A tryptophan on the face of a β-sheet marks this binding site on CyaY, a bacterial iron-sulfur cluster assembly protein. The binder is a 71-residue miniprotein whose first and third helices lie against the sheet. All structures and effects described here are predictions from a model, and none has been checked by experiment.

Target sequence: MTDTEFLDHAEKLLLAVEQGCDRINDTTDADLDAQRSGGMVTITFPNRSQIVINLQKPLHEIWMAAQSGGYHYRLEDGAWKDTKGDGEFFAALTRDASRQSGMPLVFSAS

Starting binder sequence: SAEAEMIRSIVRDNLEEFAEHFGVREEETREIAREIERVADRLLGDPDLDEHEILDKAFFEILRLIRRALQ

The two are predicted to dock like this:
Amino acid sequence: MTDTEFLDHAEKLLLAVEQGCDRINDTTDADLDAQRSGGMVTITFPNRSQIVINLQKPLHEIWMAAQSGGYHYRLEDGAWKDTKGDGEFFAALTRDASRQSGMPLVFSAS
Amino acid sequence: SAEAEMIRSIVRDNLEEFAEHFGVREEETREIAREIERVADRLLGDPDLDEHEILDKAFFEILRLIRRALQ
């Protein structure tokens, strides 16, 4: 995968995260604050906790830092898979965002 | 070595990106940069850490220092 191909796929991921936050705010009382700059999105929850998502171009990875820990994802077969085999990015984001917001949330690629 | 210099470059870029994203003042960013250089030196000297582990530890240390500076 070229750097250009990585950046194109990573941008779609970051956009889906931002759009997910907007949809959640439109349909629930979660009150997420999503901030985007370049290759980074930070979600801030009402309890002041954060999830930080950024791209790491030299590694061709997406990194997520949540209260539960740090996670790293590579694009494999059309999905962002944990480099340690522990699942998929949007499932992990759904888990951690739900925990940090205190209510069930759903993030997805689309 | 070339690998060590690549790792230092990534760590510096991450700090610059984070400082801009969170709005950390230039003076505080320079103080954090000095501390992160020492952290990178320590991590690069640890024979038990691979590149990914070094970058991960540095990434979280950058976040910790930035959050402290914003308080």
């Amino acid at each position: 995968m070229t750097d250009t191909e990585f950046l194109d796929h990573a941008e779609k991921l970051l956009l889906a995260v931002e759009q997910g936050c907007d949809r959640i705010n439109d349909t629930t009382d979660a009150d997420l604050d999503a901030q985007r700059s370049g290759g980074m999105v930070t979600i801030t929850f009402p309890n002041r906790s954060q999830i930080v998502i950024n791209l790491q171009k030299p590694l061709h990875e997406i990194w997520m830092a949540a209260q539960s820990g740090g996670y790293h994802y590579r694009l494999e077969d059309g999905a962002w898979k944990d480099t340690k085999g522990d699942g998929e990015f949007f499932a992990a984001l759904t888990r951690d965002a739900s925990r940090q917001s205190g209510m069930p949330l759903v993030f997805s690629a689309s | 070595s070339a690998e060590a210099e690549m790792i230092r470059s990534i760590v510096r870029d991450n700090l610059e990106e984070f400082a801009e994203h969170f709005g950390v003042r230039e003076e505080e960013t320079r103080e954090i940069a000095r501390e992160i250089e020492r952290v990178a030196d320590r991590l690069l000297g640890d024979p038990d850490l691979d590149e990914h582990e070094i970058l991960d530890k540095a990434f979280f240390e950058i976040l910790r220092l930035i959050r402290r500076a914003l308080q």

Each variant is made from, and compared with, the best design so far, called the incumbent.

## Variant 1

What does N14E/F59W, one replacement in each contacting helix, do to the starting design?

Result: Predicted affinity is essentially unchanged, and the starting design remains the incumbent. Binder Glu14 hydrogen-bonds to target Gln56, as asparagine does. Binder Trp59 keeps the phenylalanine's contacts with target Asn54 and Trp63, adds a hydrogen bond to Asn54 and reaches Met64 and Ala65. Extra contacts need not mean a better design.

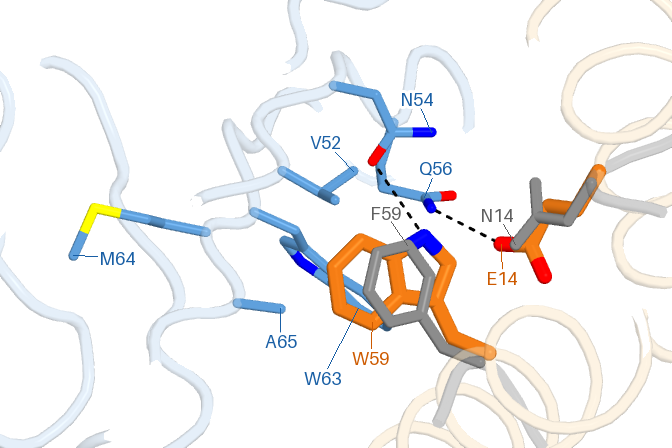
N14E/F59W, with old side chains gray, new ones orange and target residues, including Asn54, Gln56 and Trp63, blue. Here and below, any dashes link polar atoms that lie close in one sampled model; the text counts only contacts that most of the models share.

## Variant 2

How does the charge reversal E31R in helix 2 fare?

Result: It leaves predicted affinity about level and is not kept. Neither side chain makes lasting contact with the target, which probably explains the indifference.

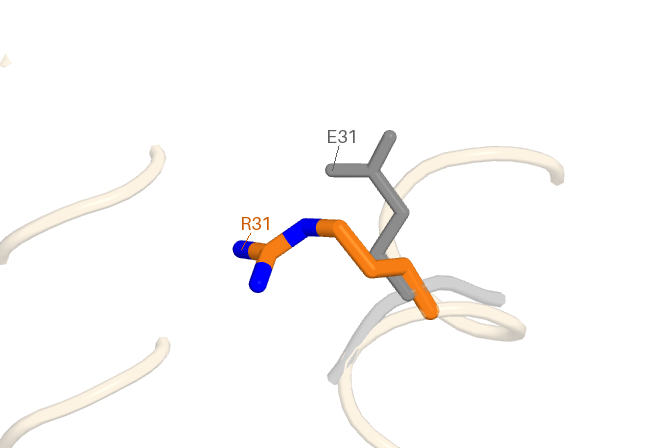
E31R, with no target residue near enough to draw.

## Variant 3

What follows from E17H/H21Y in helix 1?

Result: Predicted affinity decreases sharply, and the binder cannot be placed reliably. In the incumbent, Glu17 rests on target Met40, while binder His21 lies against target Gln35, Arg36 and Met40 and hydrogen-bonds to Ser37 and Thr42. Tyrosine may be too large for that polar niche, although the two replacements are not separated here.

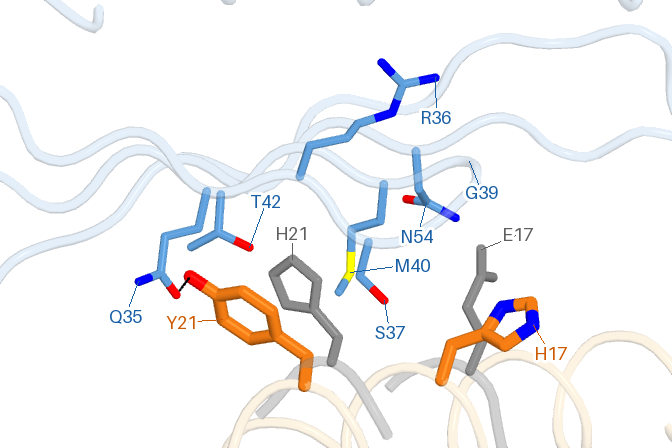
E17H/H21Y beside target Gln35, Ser37, Met40 and Thr42.

## Variant 4

L55Q/L63R makes two leucines of helix 3 polar. What happens?

Result: There is a large decrease in predicted affinity, with no dependable bound arrangement. Binder Leu55 ordinarily covers target Leu59 and Trp63, and binder Leu63 grazes target Val52 and Ala65. These nonpolar surfaces probably offer polar groups little in return for shedding water, but either replacement could be responsible.

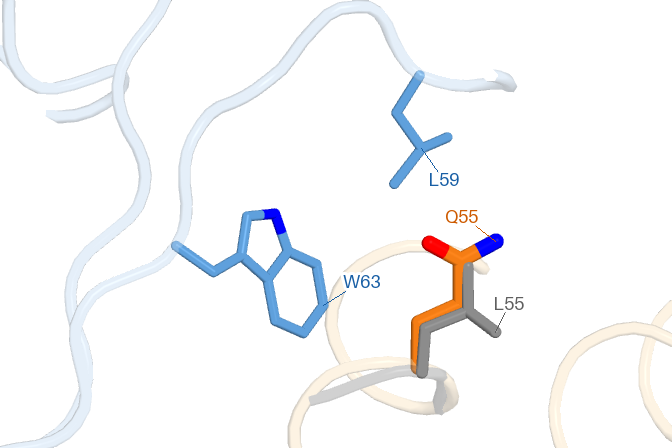
L55Q laid onto the earlier design's pose, near target Leu59 and Trp63.

## Variant 5

How does H21S/R67Y compare with the incumbent?

Result: Predicted affinity decreases greatly, and the binding geometry becomes uncertain. Serine is likely too short to span target Gln35, Ser37 and Thr42 as binder His21 does. The variant also removes binder Arg67, which hydrogen-bonds to target Gln50, so the loss cannot be assigned to one position.

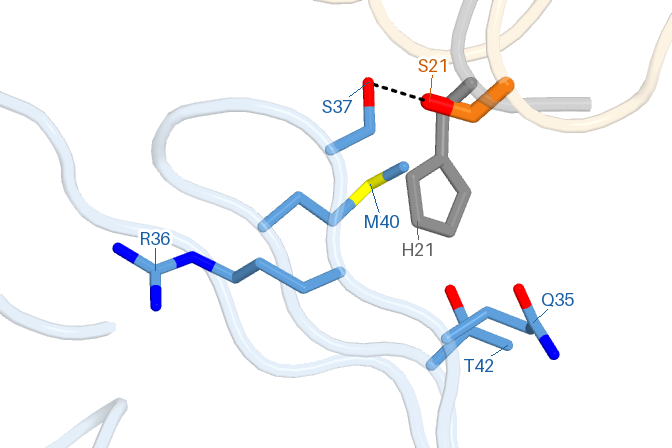
H21S with target Gln35, Arg36, Ser37, Met40 and Thr42.

## Variant 6

What is the effect of F18P in helix 1?

Result: This replacement decreases predicted affinity steeply, and no convincing complex emerges. Binder Phe18 leans on target Met40. Proline removes that aromatic ring and lacks the backbone NH used in helical hydrogen bonding, so both packing and helix shape may suffer.

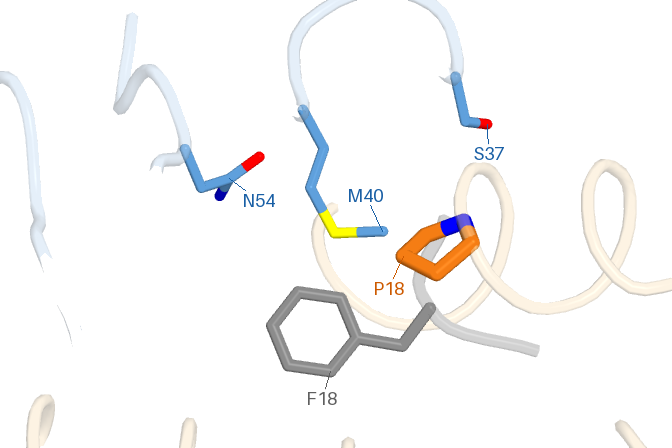
F18P near target Ser37, Met40 and Asn54.

## Variant 7

Where does N14I/H21N leave the design?

Result: Predicted affinity decreases by a wide margin, with the binder's placement unresolved. Isoleucine cannot reproduce the hydrogen bond from binder Asn14 to target Gln56, and asparagine at binder position 21 is polar but has no ring to lay against the sheet. Tyrosine, serine and asparagine there all accompany large losses, which implicates His21 without isolating it.

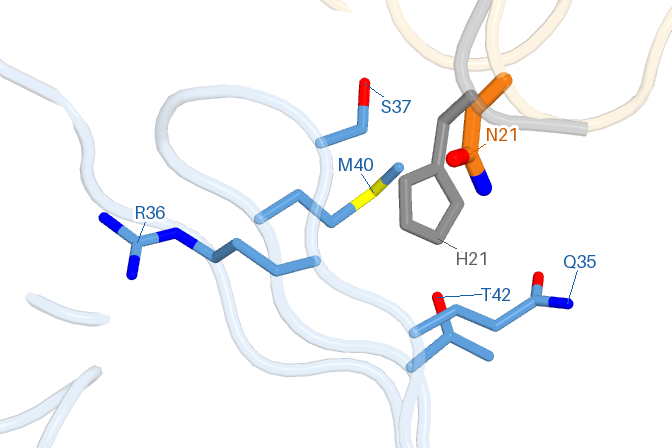
H21N facing target Gln35, Ser37, Met40 and Thr42.

## Variant 8

What does I10Y, earlier in helix 1, bring?

Result: Predicted affinity decreases. Binder Tyr10 keeps the isoleucine's contact with target Pro58 and adds a hydrogen bond to target Gln56, but binder His21 loses its bond to target Ser37. The larger ring may nudge the helix at a cost farther along.

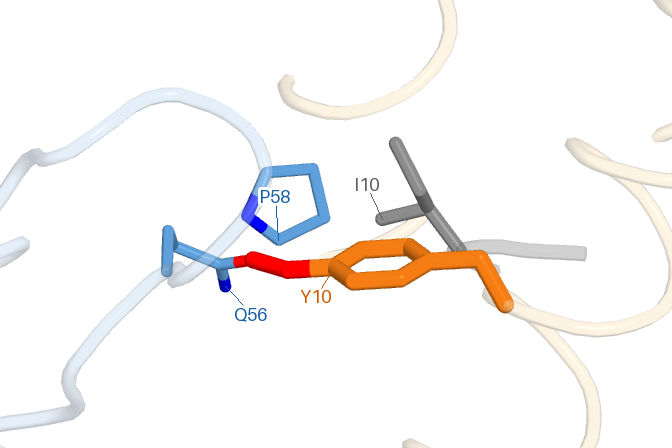
I10Y beside target Gln56 and Pro58.

## Variant 9

How does E17H behave alone?

Result: It decreases predicted affinity. Binder His17 still touches target Met40, adding contact with Gly39 and a hydrogen bond to the Ser37 backbone. However, binder His21 again loses its bond to Ser37, and binder Asp56 no longer packs against target His72. The decrease is smaller than for E17H/H21Y, suggesting that H21Y carries its own penalty.

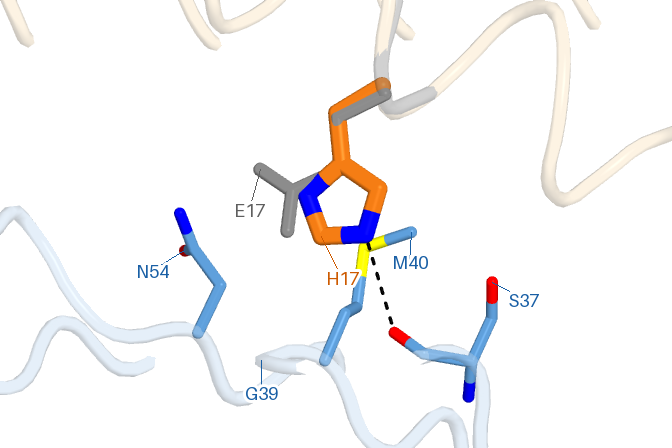
E17H among target Ser37, Gly39, Met40 and Asn54.

## Variant 10

F22E trades an aromatic ring for a carboxylate in helix 1. What is the outcome?

Result: Predicted affinity increases greatly, and this variant becomes the incumbent. Binder Phe22 presses on target Thr42, whereas Glu22 only brushes Thr42 and Gln50. Binder His52 gains contact with target Thr83, and binder Phe59 shifts from target Asn54 and Trp63 to Val52 and Ala65. A flexible side chain at this polar edge may let the binder settle differently, though its own contacts hardly explain the gain.

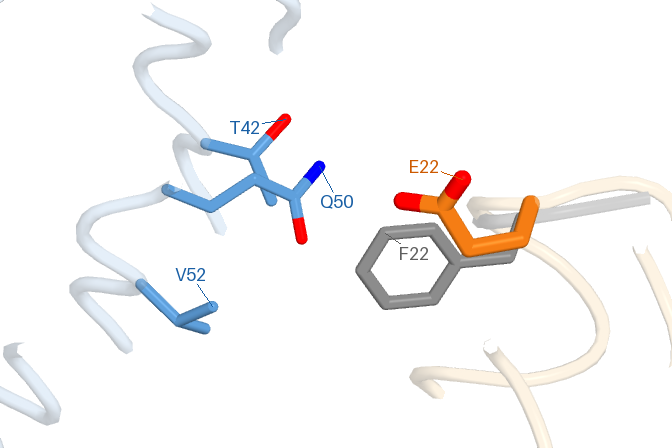
F22E near target Thr42, Gln50 and Val52.

## Variant 11

What comes of H52F/F60I in helix 3?

Result: A steep decrease in predicted affinity follows, with no trustworthy pose. Phenylalanine cannot supply the hydrogen bond from binder His52 to target Glu61. Binder Phe60 lies over target Ala65, Gly69 and Gly70, a patch that may suit a flat ring better than branched isoleucine. Either loss could dominate.

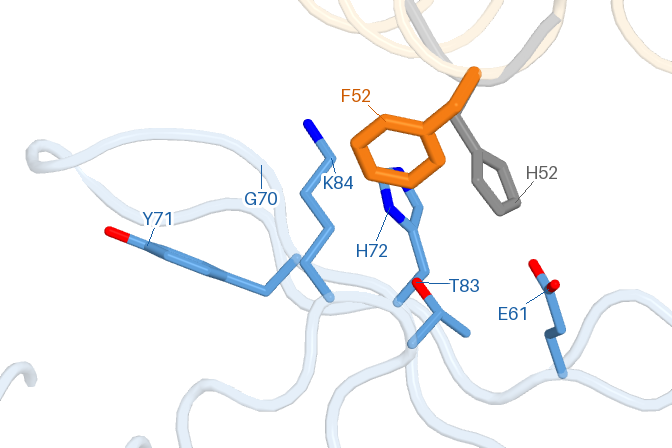
H52F laid onto the earlier design's pose, near target Glu61, His72 and Thr83.

## Variant 12

How does the design respond to F18S?

Result: Its predicted affinity decreases sharply. Binder Phe18 sits against target Met40 and Val52 in the incumbent, while serine scarcely reaches Met40. Binder His52 also loses contact with target Thr83. Together with F18P, this suggests that position 18 needs hydrophobic bulk.

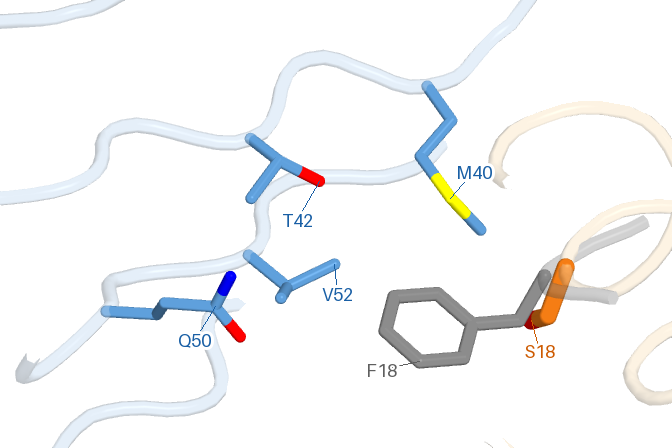
F18S with target Met40, Thr42, Gln50 and Val52.

## Variant 13

E17Q/E51M removes a negative charge from each contacting helix. What does that do?

Result: Predicted affinity increases, and both replacements join F22E in the incumbent. Binder position 17 exchanges packing against target Met40 for a hydrogen bond to target Asn54. Binder Met51 settles onto target Leu59, which glutamate only skims. An amide partner for asparagine and a nonpolar partner for leucine are both plausible gains, but their shares are unknown.

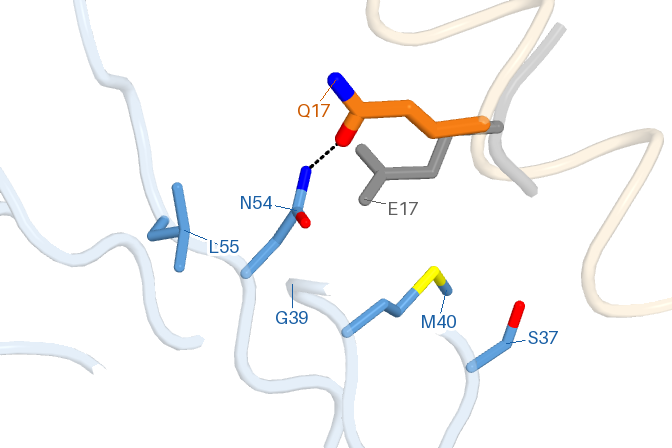
E17Q near target Ser37, Met40 and Asn54.

## Variant 14

What happens with H52K in helix 3?

Result: Predicted affinity decreases greatly. Binder Lys52 turns the histidine's hydrogen bond with target Glu61 into a salt bridge, stays against His72 and hydrogen-bonds to Thr83. Packing against Glu61 and Thr83 is lost, as is the contact of binder Ile10 with target Leu59. Charge pairing apparently cannot make up for the fit of a compact polar ring.

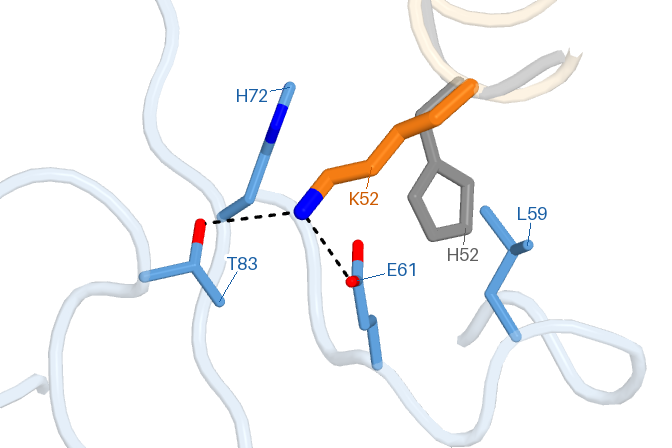
H52K, with the old binder laid onto the new pose, near target Glu61, His72 and Thr83.

## Variant 15

How does E22Y compare with the incumbent?

Result: It brings a large decrease in predicted affinity. Where binder Glu22 lightly touches target Thr42, Tyr22 hydrogen-bonds to target Gln50. Binder Asp50 gains a salt bridge to target Lys84, but binder His52 leaves target Thr83 and binder Phe59 returns to target Asn54. This partly reverses the shifts seen with F22E, so an aromatic ring here may seat the binder less well.

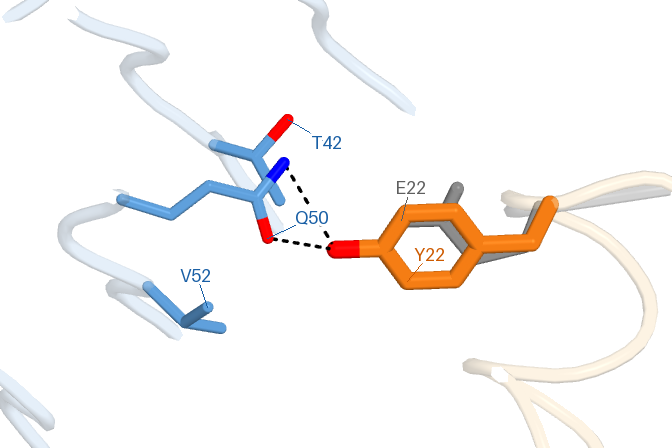
E22Y beside target Thr42, Gln50 and Val52.

## Variant 16

E22D keeps the charge on a shorter side chain. What follows?

Result: Predicted affinity decreases steeply. Binder Asp22 loses even the faint contact with target Thr42, and binder Phe59 again meets target Asn54. Negative charge alone is evidently insufficient. Glutamate's reach or greater helix propensity may matter, but the contacts do not explain so large a loss.

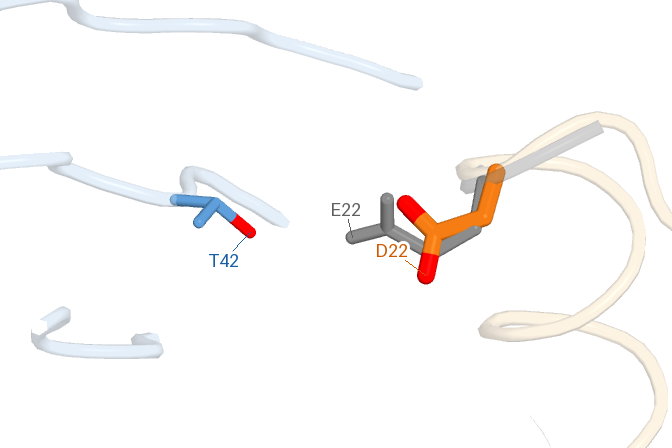
E22D with target Thr42.

## Variant 17

What is the effect of N14D, which swaps an amide for a carboxylate?

Result: The replacement sharply decreases predicted affinity. Both side chains hydrogen-bond to target Asn54 and Gln56, so the contacts offer no explanation. Nor is charge a complete answer, since glutamate is tolerated here in N14E/F59W, albeit in a different background.

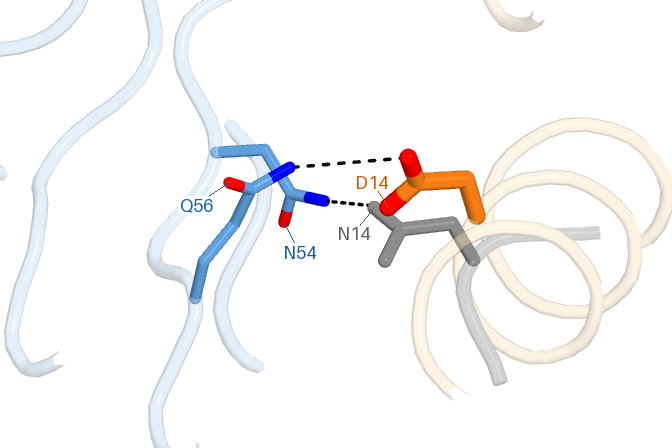
N14D beside target Asn54 and Gln56.

## Variant 18

What does F59N do in the middle of helix 3?

Result: Predicted affinity increases, making this the incumbent. Binder Asn59 keeps the phenylalanine's contact with target Trp63 but gives up target Gln56, which also loses its hydrogen bond to binder Asn14. Lost contacts do not account for a gain. A small polar residue may suit the nearby target amides, although tryptophan is tolerated alongside N14E.

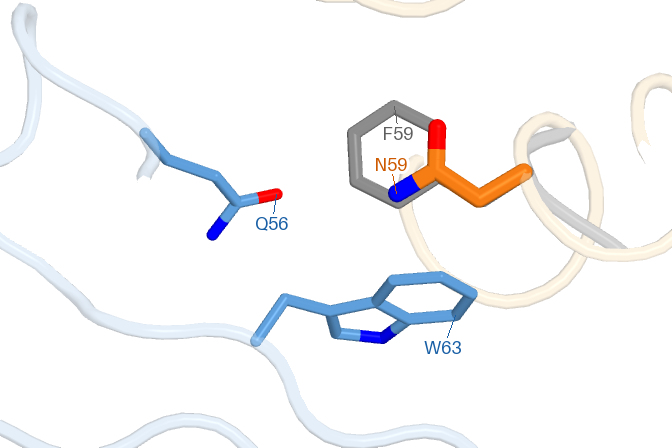
F59N near target Gln56 and Trp63.

## What the predictions favor

The best design carries E17Q/F22E/E51M/F59N. Its predicted affinity is far above that of the start, and its interface is modelled with confidence.

Final binder sequence: SAEAEMIRSIVRDNLEQFAEHEGVREEETREIAREIERVADRLLGDPDLDMHEILDKANFEILRLIRRALQ

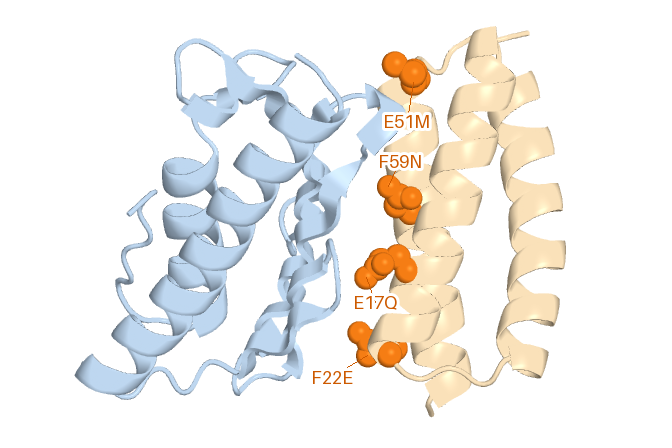
The final complex, with the target pale blue, the binder pale orange and side chains that differ from the start as orange spheres.

On binder helix 1, the predictions favor His21, hydrogen-bonded to target Ser37 and Thr42, and a bulky Phe18 against target Met40. Binder Asn14 supplies an amide for target Asn54, while binder Gln17 ends up bonded to the target's Ser37 backbone. At binder position 22, glutamate is strongly preferred over phenylalanine, tyrosine or aspartate, despite making little contact.

On helix 3, they favor His52 against target Glu61, His72 and Thr83, and asparagine over phenylalanine at position 59, beside target Trp63. Nonpolar binder residues Met51, Leu55, Phe60 and Leu63 fill out the interface, and binder Arg67 bonds to target Gln50, though the evidence for these, as for Gln17, comes from paired replacements.

The predictions disfavor replacing either binder histidine, or putting proline or serine at position 18, aspartate at 14, tyrosine at 10 or histidine at 17. A new hydrogen bond or salt bridge does not by itself signal higher predicted affinity, especially when existing contacts are lost with it.